Client: A lysine on a helix of the large ribosomal subunit protein uL13 meets acidic, aromatic and aliphatic side chains from my 64-residue minibinder. What does the site around it want?

The target sequence: MAFNNQIEKKWYLIDAKDLVLGRMSTEIAKIITGKNKSSYTPHEDHGDYVIVINANKIYLSGNKLEQKKYYNHSGYPGGLRERKASEMKAKYPEEMVYRAVWGMVPHNKLGRKQIKKLFIYRDDKHPHQAQNPEKLEINLKKNN

The starting binder: DEEALEAEFERFFERAKELLRERYPDLSEAEVEEKATYIALRVHATRRGPYEEYIRELVEEVGQ

Structure prediction before any mutation:
């Protein structure tokens, strides 16, 4: 335990407006897993909290809006449901972000603890002001 | 505040188990816990209220 003092868990705010989904999700995953920290260890939970706002305004190119597909299995025969990314963004933007981050976090006991540090809101309101979240500016680069 | 958020997760988890048992009485306890964990994680992260309605939607999705 000699190396484990003074690291506080922080709360970060990410405004998803106009951010590329994949790049934002990568940064979220680094933060909630703690991989962005020099103290990172793969068997301990050193991740920080992330609040995402404006999930309904996440950027997807027009090509991806029409071509990217999301699937939802209802659990009964013939129950697989397909949705275009455009429908997901319009109706279920929080789920779109969740699925992208979930795919980047280990699906084990530690990863389940890590994903609990993620909170996704479709508009610009959230109830975590008492945590004094630090706003992160994520660089949106499409063609560089 | 971490304790409050964990208590909220536990409420989602327990509610999901109740609804799964009612809706799908043939599920084993292991299956109920697995499905309830999945539901609670999604509800807890996506912050889509009202939570009771969302939990019920997810119970219908996962229980076949």
């Amino acid at each position: 335990m000699a190396f484990n003092n003074q690291i506080e868990k922080k709360w970060y705010l990410i405004d998803a407006k106009d951010l590329v989904l994949g790049r934002m999700s990568t940064e979220i995953a680094k933060i909630i897993t703690g991989k962005n920290k020099s103290s990172y260890t793969p068997h301990e939970d050193h991740g920080d909290y992330v609040i995402v706002i404006n999930a309904n305004k996440i950027y997807l190119s027009g090509n991806k809006l029409e071509q990217k597909k999301y699937y939802n299995h209802s659990g009964y025969p013939g129950g697989l449901r397909e949705r275009k990314a455009s429908e997901m963004k319009a109706k279920y933007p929080e789920e779109m972000v969740y699925r992208a981050v979930w795919g980047m976090v280990p699906h084990n006991k530690l990863g389940r603890k890590q994903i609990k540090k993620l909170f996704i809101y479709r508009d610009d309101k959230h109830p975590h002001q008492a945590q004094n979240p630090e706003k992160l500016e994520i660089n949106l680069k499409k063609n560089n | 505040d971490e304790e409050a958020l964990e208590a909220e997760f536990e409420r989602f988890f327990e509610r999901a188990k109740e609804l799964l048992r009612e809706r799908y009485p043939d599920l084993s306890e292991a299956e109920v816990e697995e499905k309830a964990t999945y539901i609670a994680l999604r509800v807890h992260a996506t912050r889509r209220g009202p939570y009771e309605e969302y939990i019920r939607e997810l119970v219908e999705e996962v229980g076949q």

Consultant: That lysine is target K116, contacted by the binder's first two helices. The second helix also lies against target Y98, and the loop after it reaches the strand carrying target F119, I120 and Y121. All the structures and binding outcomes we discuss are computed, and none is measured.

Client: Take R42H/Q64V in the binder. R42, in helix 2, forms a salt bridge with target E95 and rests on Y98, close to the target's like-charged R99. The terminal Q64 lies against target Y76.

Consultant: Predicted binding is about the same, so the start remains the current lead. H42 hydrogen bonds to target E95 and still meets Y98, while V64 only grazes target Y76. Losing the salt bridge may be offset by less repulsion, though the paired edits could mask each other.

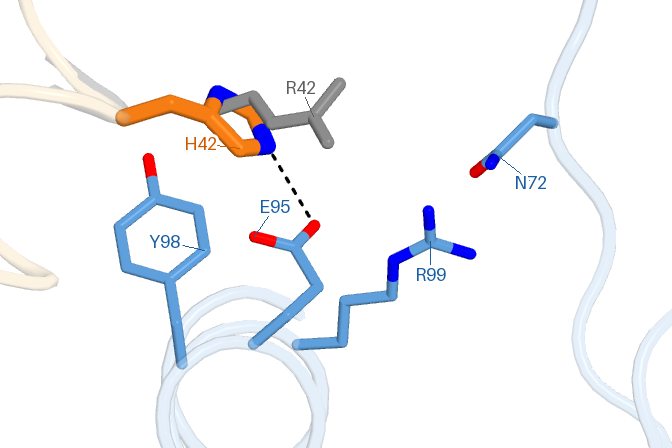
R42H, with the old side chain in gray, the new one in orange, and target N72, E95, Y98 and R99 in blue. Each close-up shows one of several predicted models, with close polar atoms joined by dashes; the text follows the consensus of the predictions, so the two can differ.

Client: What about D1S/F9Y? D1 brushes target Q131, and F9, in helix 1, leans on target K116.

Consultant: This variant is predicted to bind more tightly and becomes the current lead. Both new residues keep the old contacts, and binder E2 gains a hydrogen bond to target Y49. Tyrosine preserves a ring that can lie along lysine's carbon chain. The new bond may help, but neither edit can be credited alone.

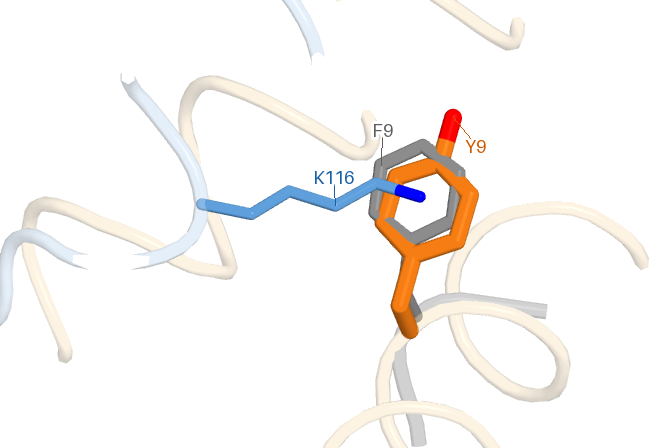
F9Y beside target K116.

Client: And A45L? A45, in helix 2, sits against target Y98, and its backbone hydrogen bonds to that of target I120.

Consultant: It is predicted to bind far more weakly, and no reliable bound arrangement emerges. With the backbones so close, there is probably no room for leucine.

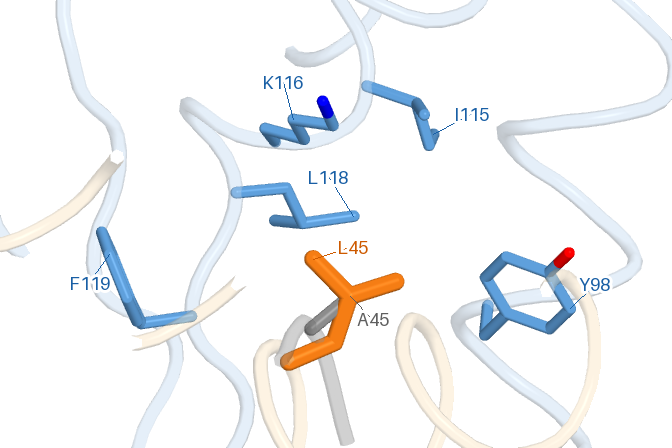
A45L among target Y98, I115, K116, L118 and F119.

Client: How does R47I/V62F fare? Loop residue R47 lies on target F119 and Y121, while V62, in helix 3, has no lasting target contact.

Consultant: Predicted binding is much weaker, and the binder cannot be placed with confidence. A short, branched isoleucine may fail to cover those rings as arginine does, but V62F could also contribute.

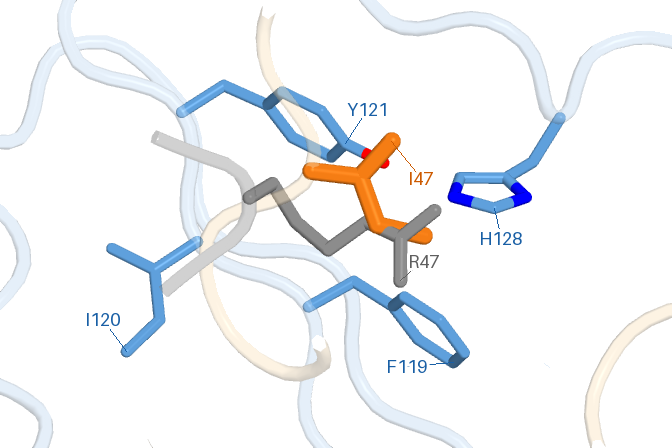
R47I near target F119, I120, Y121 and H128.

Client: T37, in helix 2, only skims target R112. What does T37D do?

Consultant: Expected binding hardly changes, so the edit is not kept. D37 does form a salt bridge with target R112. Such a pair may gain little more than it costs to pull water away from the charges.

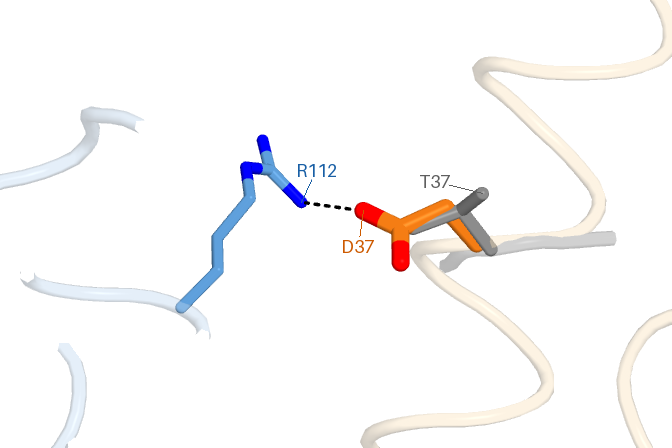
T37D beside target R112.

Client: Consider S1H/R48L. S1 grazes target Q131, and loop residue R48 rests on target Y92.

Consultant: The pair is predicted to bind more weakly. H1 stays at the fringe, and L48 lies against target E94 instead of Y92. Leucine beside an acid may be a poorer match than arginine on a ring, although the two edits are not separated.

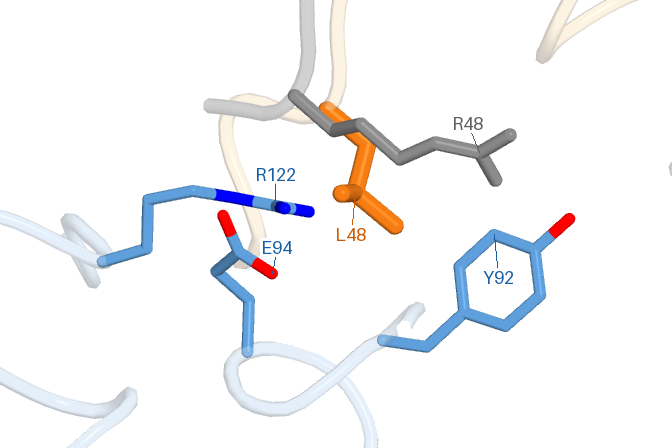
R48L with target Y92, E94 and R122.

Client: What happens with L41D? In the current lead, this helix 2 leucine presses against target R112 and K116.

Consultant: The variant is predicted to bind far more weakly, with no dependable placement on the target. An acid might seem suited to basic neighbors, but leucine probably uses their hydrocarbon stems, where burying a short, charged side chain is costly.

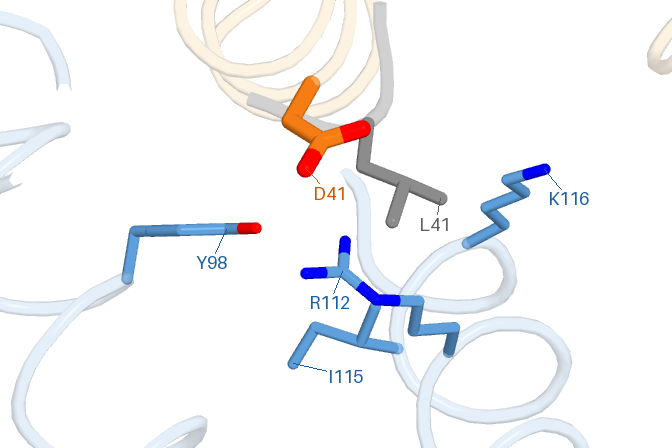
L41D among target Y98, R112, I115 and K116.

Client: And A45F, at the alanine that touches target Y98 and bonds to the backbone of target I120?

Consultant: Much weaker binding is predicted, and the complex has no trustworthy arrangement. Leucine and phenylalanine fare alike here, which suggests a limit on size whether the side chain is aliphatic or aromatic.

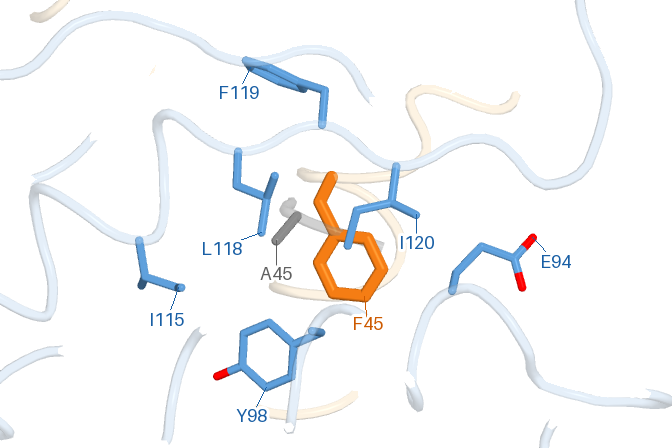
A45F among target E94, Y98, I115, L118, F119 and I120.

Client: What of E6K/E61L? E6, in helix 1, forms a salt bridge with target K116, and E61, in helix 3, just reaches target N72.

Consultant: Modelled binding stays level, and neither edit is carried forward. K6 has no consistent contact, while L61 settles against target H73 and S74. Either the salt bridge is worth little or the new packing makes up for it.

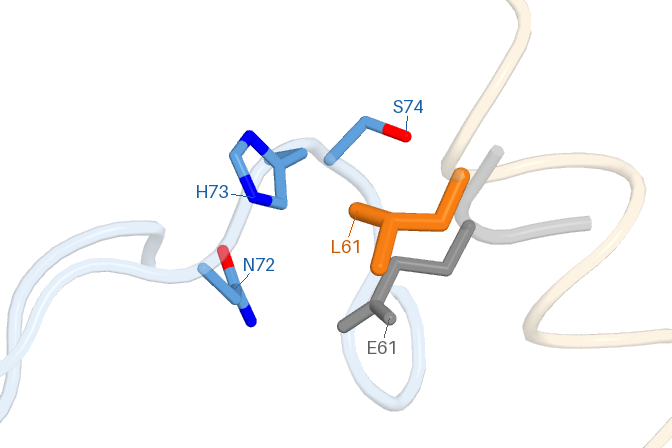
E61L near target N72, H73 and S74.

Client: H44, in helix 2, lies against target K116 and F119. How does H44N compare?

Consultant: It is predicted to bind more tightly, and N44 joins the current lead. Asparagine makes only glancing contact with target K116, L118 and F119, so the contacts do not explain the gain. Perhaps a smaller side chain lets its neighbors seat better.

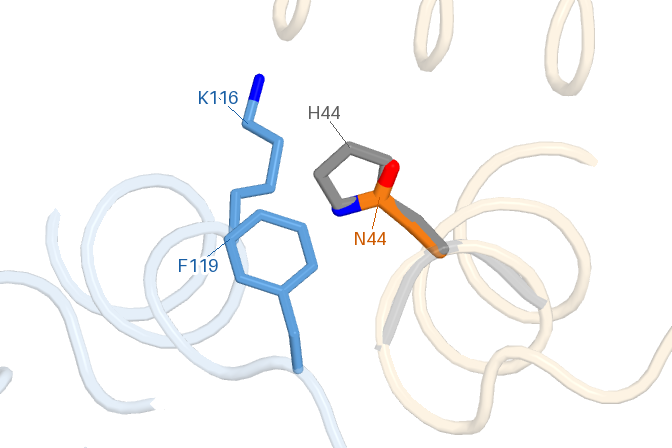
H44N beside target K116 and F119.

Client: What about L41F? L41 now touches target W102, R112, I115 and K116.

Consultant: This one is predicted to bind much more weakly. F41 keeps target R112 and I115 but trades W102 and K116 for Y98, and binder R42 and T46 lose their packing on that tyrosine. New hydrogen bonds, from binder Y38 to target E95 and binder N44 to the target K116 backbone, do not compensate. The ring seems to crowd its neighbors.

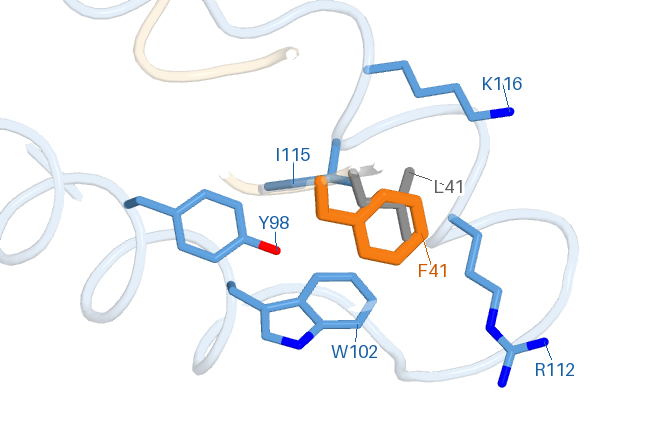
L41F among target Y98, W102, R112, I115 and K116.

Client: And R47K, where the arginine lies across target F119 and Y121?

Consultant: Lysine is predicted to bind more weakly. It touches the same rings and carries the same charge, so the difference may lie in arginine's flat guanidinium group, which stacks well on aromatic faces.

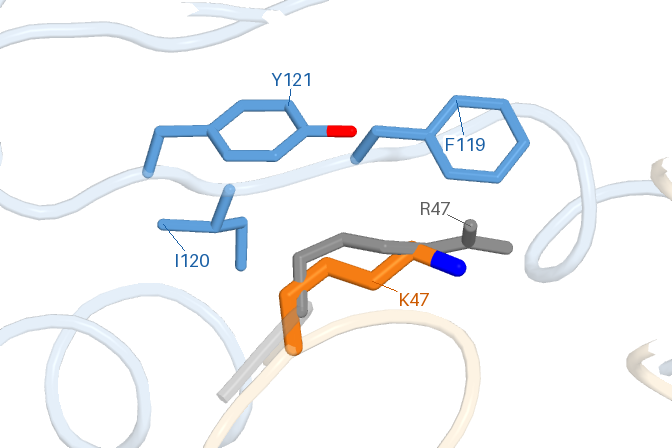
R47K beside target F119, I120 and Y121.

Client: How about E2L/Y9E in helix 1? E2 touches and hydrogen bonds to target Y49, and Y9 rests on target K116.

Consultant: Predicted binding falls sharply, leaving no confidently modelled complex. The edits remove both a hydrogen-bonding group and a ring, and this variant cannot tell us which matters more.

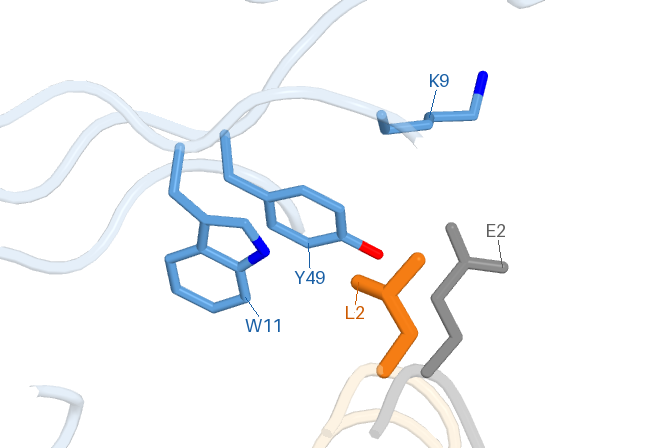
E2L, with the variant laid onto the earlier design's pose, near target K9, W11 and Y49.

Client: Take N44E/R48P. N44 lightly contacts target K116, L118 and F119, and R48 now just skims target Y92 and E94.

Consultant: The variant is predicted to bind far more weakly, and its position on the target is unresolved. Glutamate may put a charge in a cramped spot, or proline may distort the loop, or both.

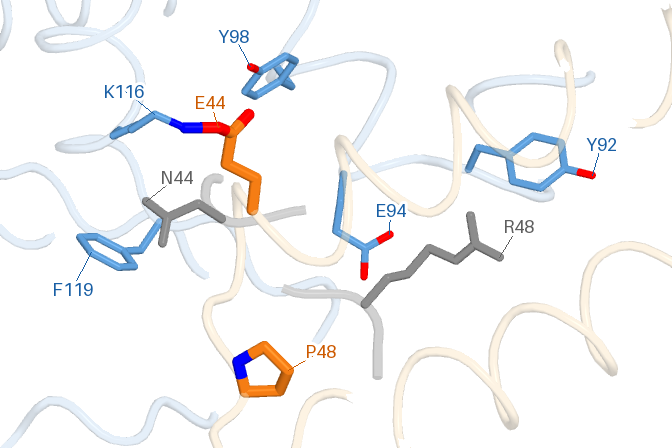
N44E/R48P with target Y92, E94, Y98, K116 and F119.

Client: Loop residue T46 sits against target E94, E95 and Y98. What does T46V do?

Consultant: Tighter binding is predicted, making this the current lead. V46 stays against target E94 and Y98. Valine has nearly threonine's shape, with a methyl replacing the hydroxyl, which probably suits the tyrosine ring and the glutamate's carbon stem.

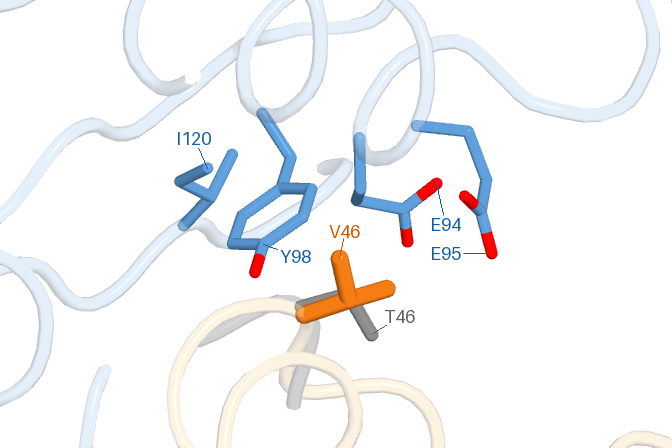
T46V among target E94, E95, Y98 and I120.

Client: And L41Y/R42H? L41 meets target W102, R112, I115 and K116, while R42 pairs with target E95 and leans on Y98.

Consultant: Together they are predicted to bind much more weakly. Y41 retains only target R112 and K116, and H42 hydrogen bonds to target E95 while staying on Y98. Binder Y38 loses target W102, and binder Y54 loses its bond to target E95. The ring at 41 is the likelier cause, given L41F and the neutral earlier variant containing R42H.

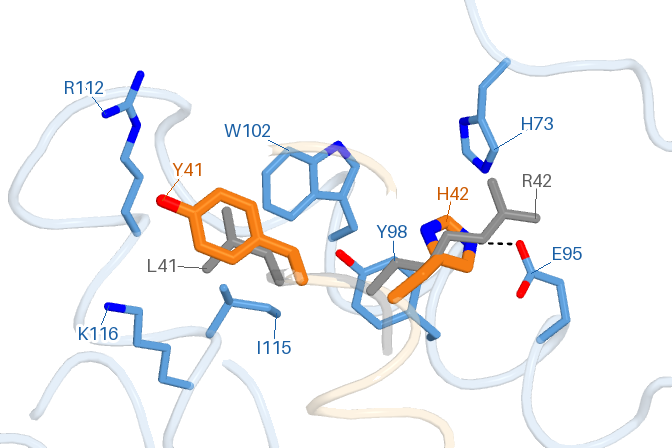
L41Y/R42H with target E95, Y98, W102, R112, I115 and K116.

Client: What about V46T/I55M? V46 touches target E94 and Y98, and I55, in helix 3, makes no persistent target contact.

Consultant: Binding is expected to be weaker. T46 keeps those partners and M55 stays off the interface, but binder Y38 loses target W102, and binder R47 loses a backbone hydrogen bond to target I120. That fits the preference for valine, though methionine might also disturb the binder's own packing.

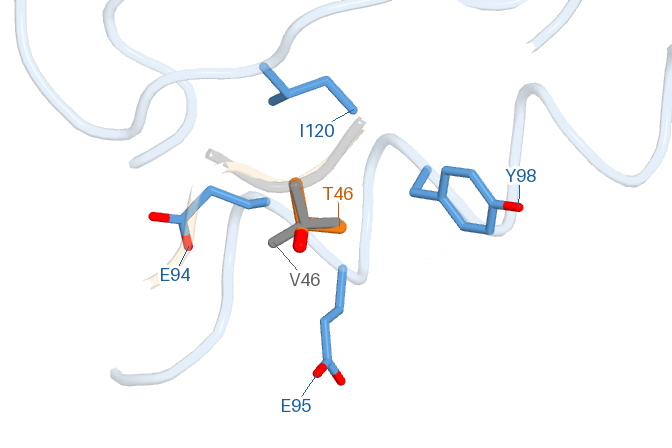
V46T among target E94, E95, Y98 and I120.

Client: How does Y9E fare by itself, replacing the ring that lies on target K116?

Consultant: It is predicted to bind far more weakly. E9 touches target K116 and even forms a salt bridge with it, but binder E6 loses its own bridge, and binder L5 comes off target Y49. The ring probably positions helix 1 in a way that a charge pair cannot.

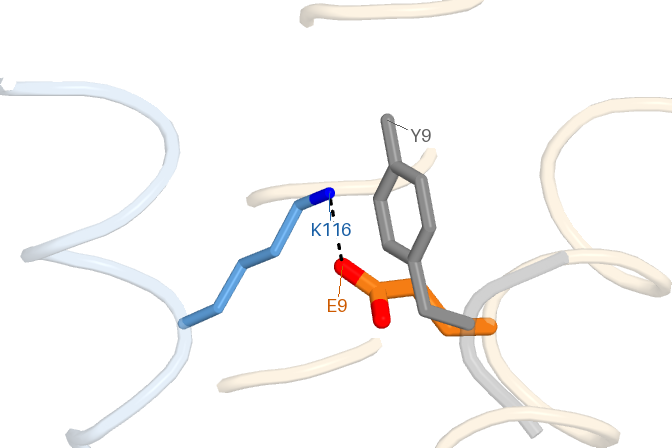
Y9E beside target K116.

Client: And L41G/V46T? L41 contacts target W102, R112, I115 and K116, and V46 contacts target E94 and Y98.

Consultant: The prediction is much weaker binding. The binder shifts, with G41 just grazing target Y98 and T46 keeping only target E94. Binder L5 loses target Y49, and binder R47 loses target I120 and Y121, despite new contacts such as binder F13 on target R112. Glycine likely leaves a cavity and loosens the helix, and V46T may add to the loss.

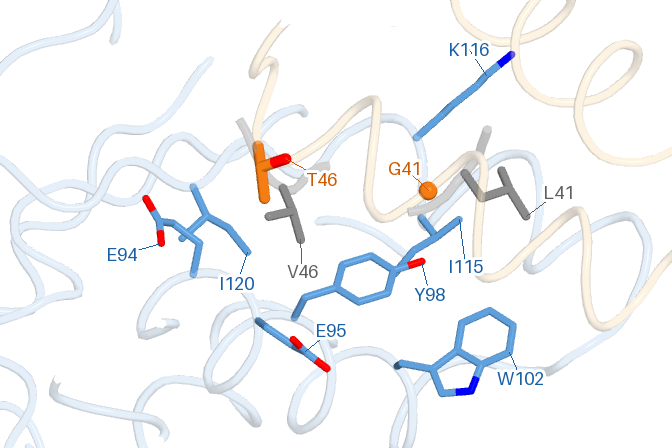
L41G/V46T with target E94, Y98, W102, I115, K116 and I120.

Client: Which design comes out best overall?

Consultant: The one carrying D1S/F9Y/H44N/T46V. It is predicted to bind far more tightly than the start, with a confidently modelled interface.

Its sequence: SEEALEAEYERFFERAKELLRERYPDLSEAEVEEKATYIALRVNAVRRGPYEEYIRELVEEVGQ

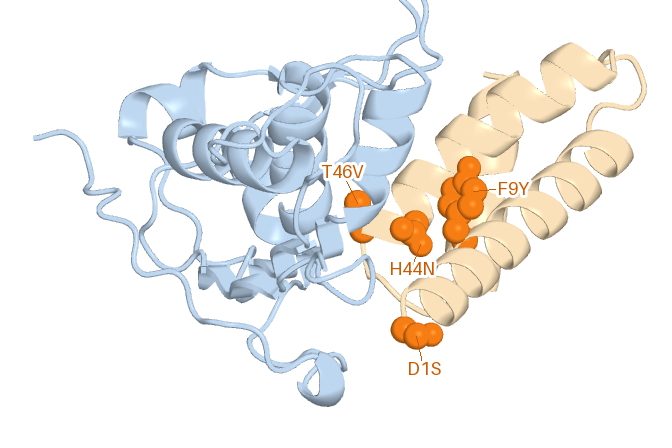
The whole final complex, with the target pale blue, the binder pale orange, and side chains that differ from the start as orange spheres.

Client: So what does this target want from a binder?

Consultant: The predictions favor closely fitted packing. Binder position 41 suits leucine, nestled among target W102, R112, I115 and K116, and position 45 suits a small alanine against target Y98. Valine is preferred to threonine at 46, and asparagine to histidine at 44. Arginine at 47 covers target F119 and Y121, while the backbones of binder A45 and R47 bond to target I120. Position 9 favors an aromatic ring along target K116.

The predictions argue against bulk at 45, against a ring, an acid or glycine at 41, and against even lysine at 47. They also give little reason to add acids simply because the target offers basic residues, since the new salt bridge at 37 brings no gain and the one at 9 does not make up for the ring.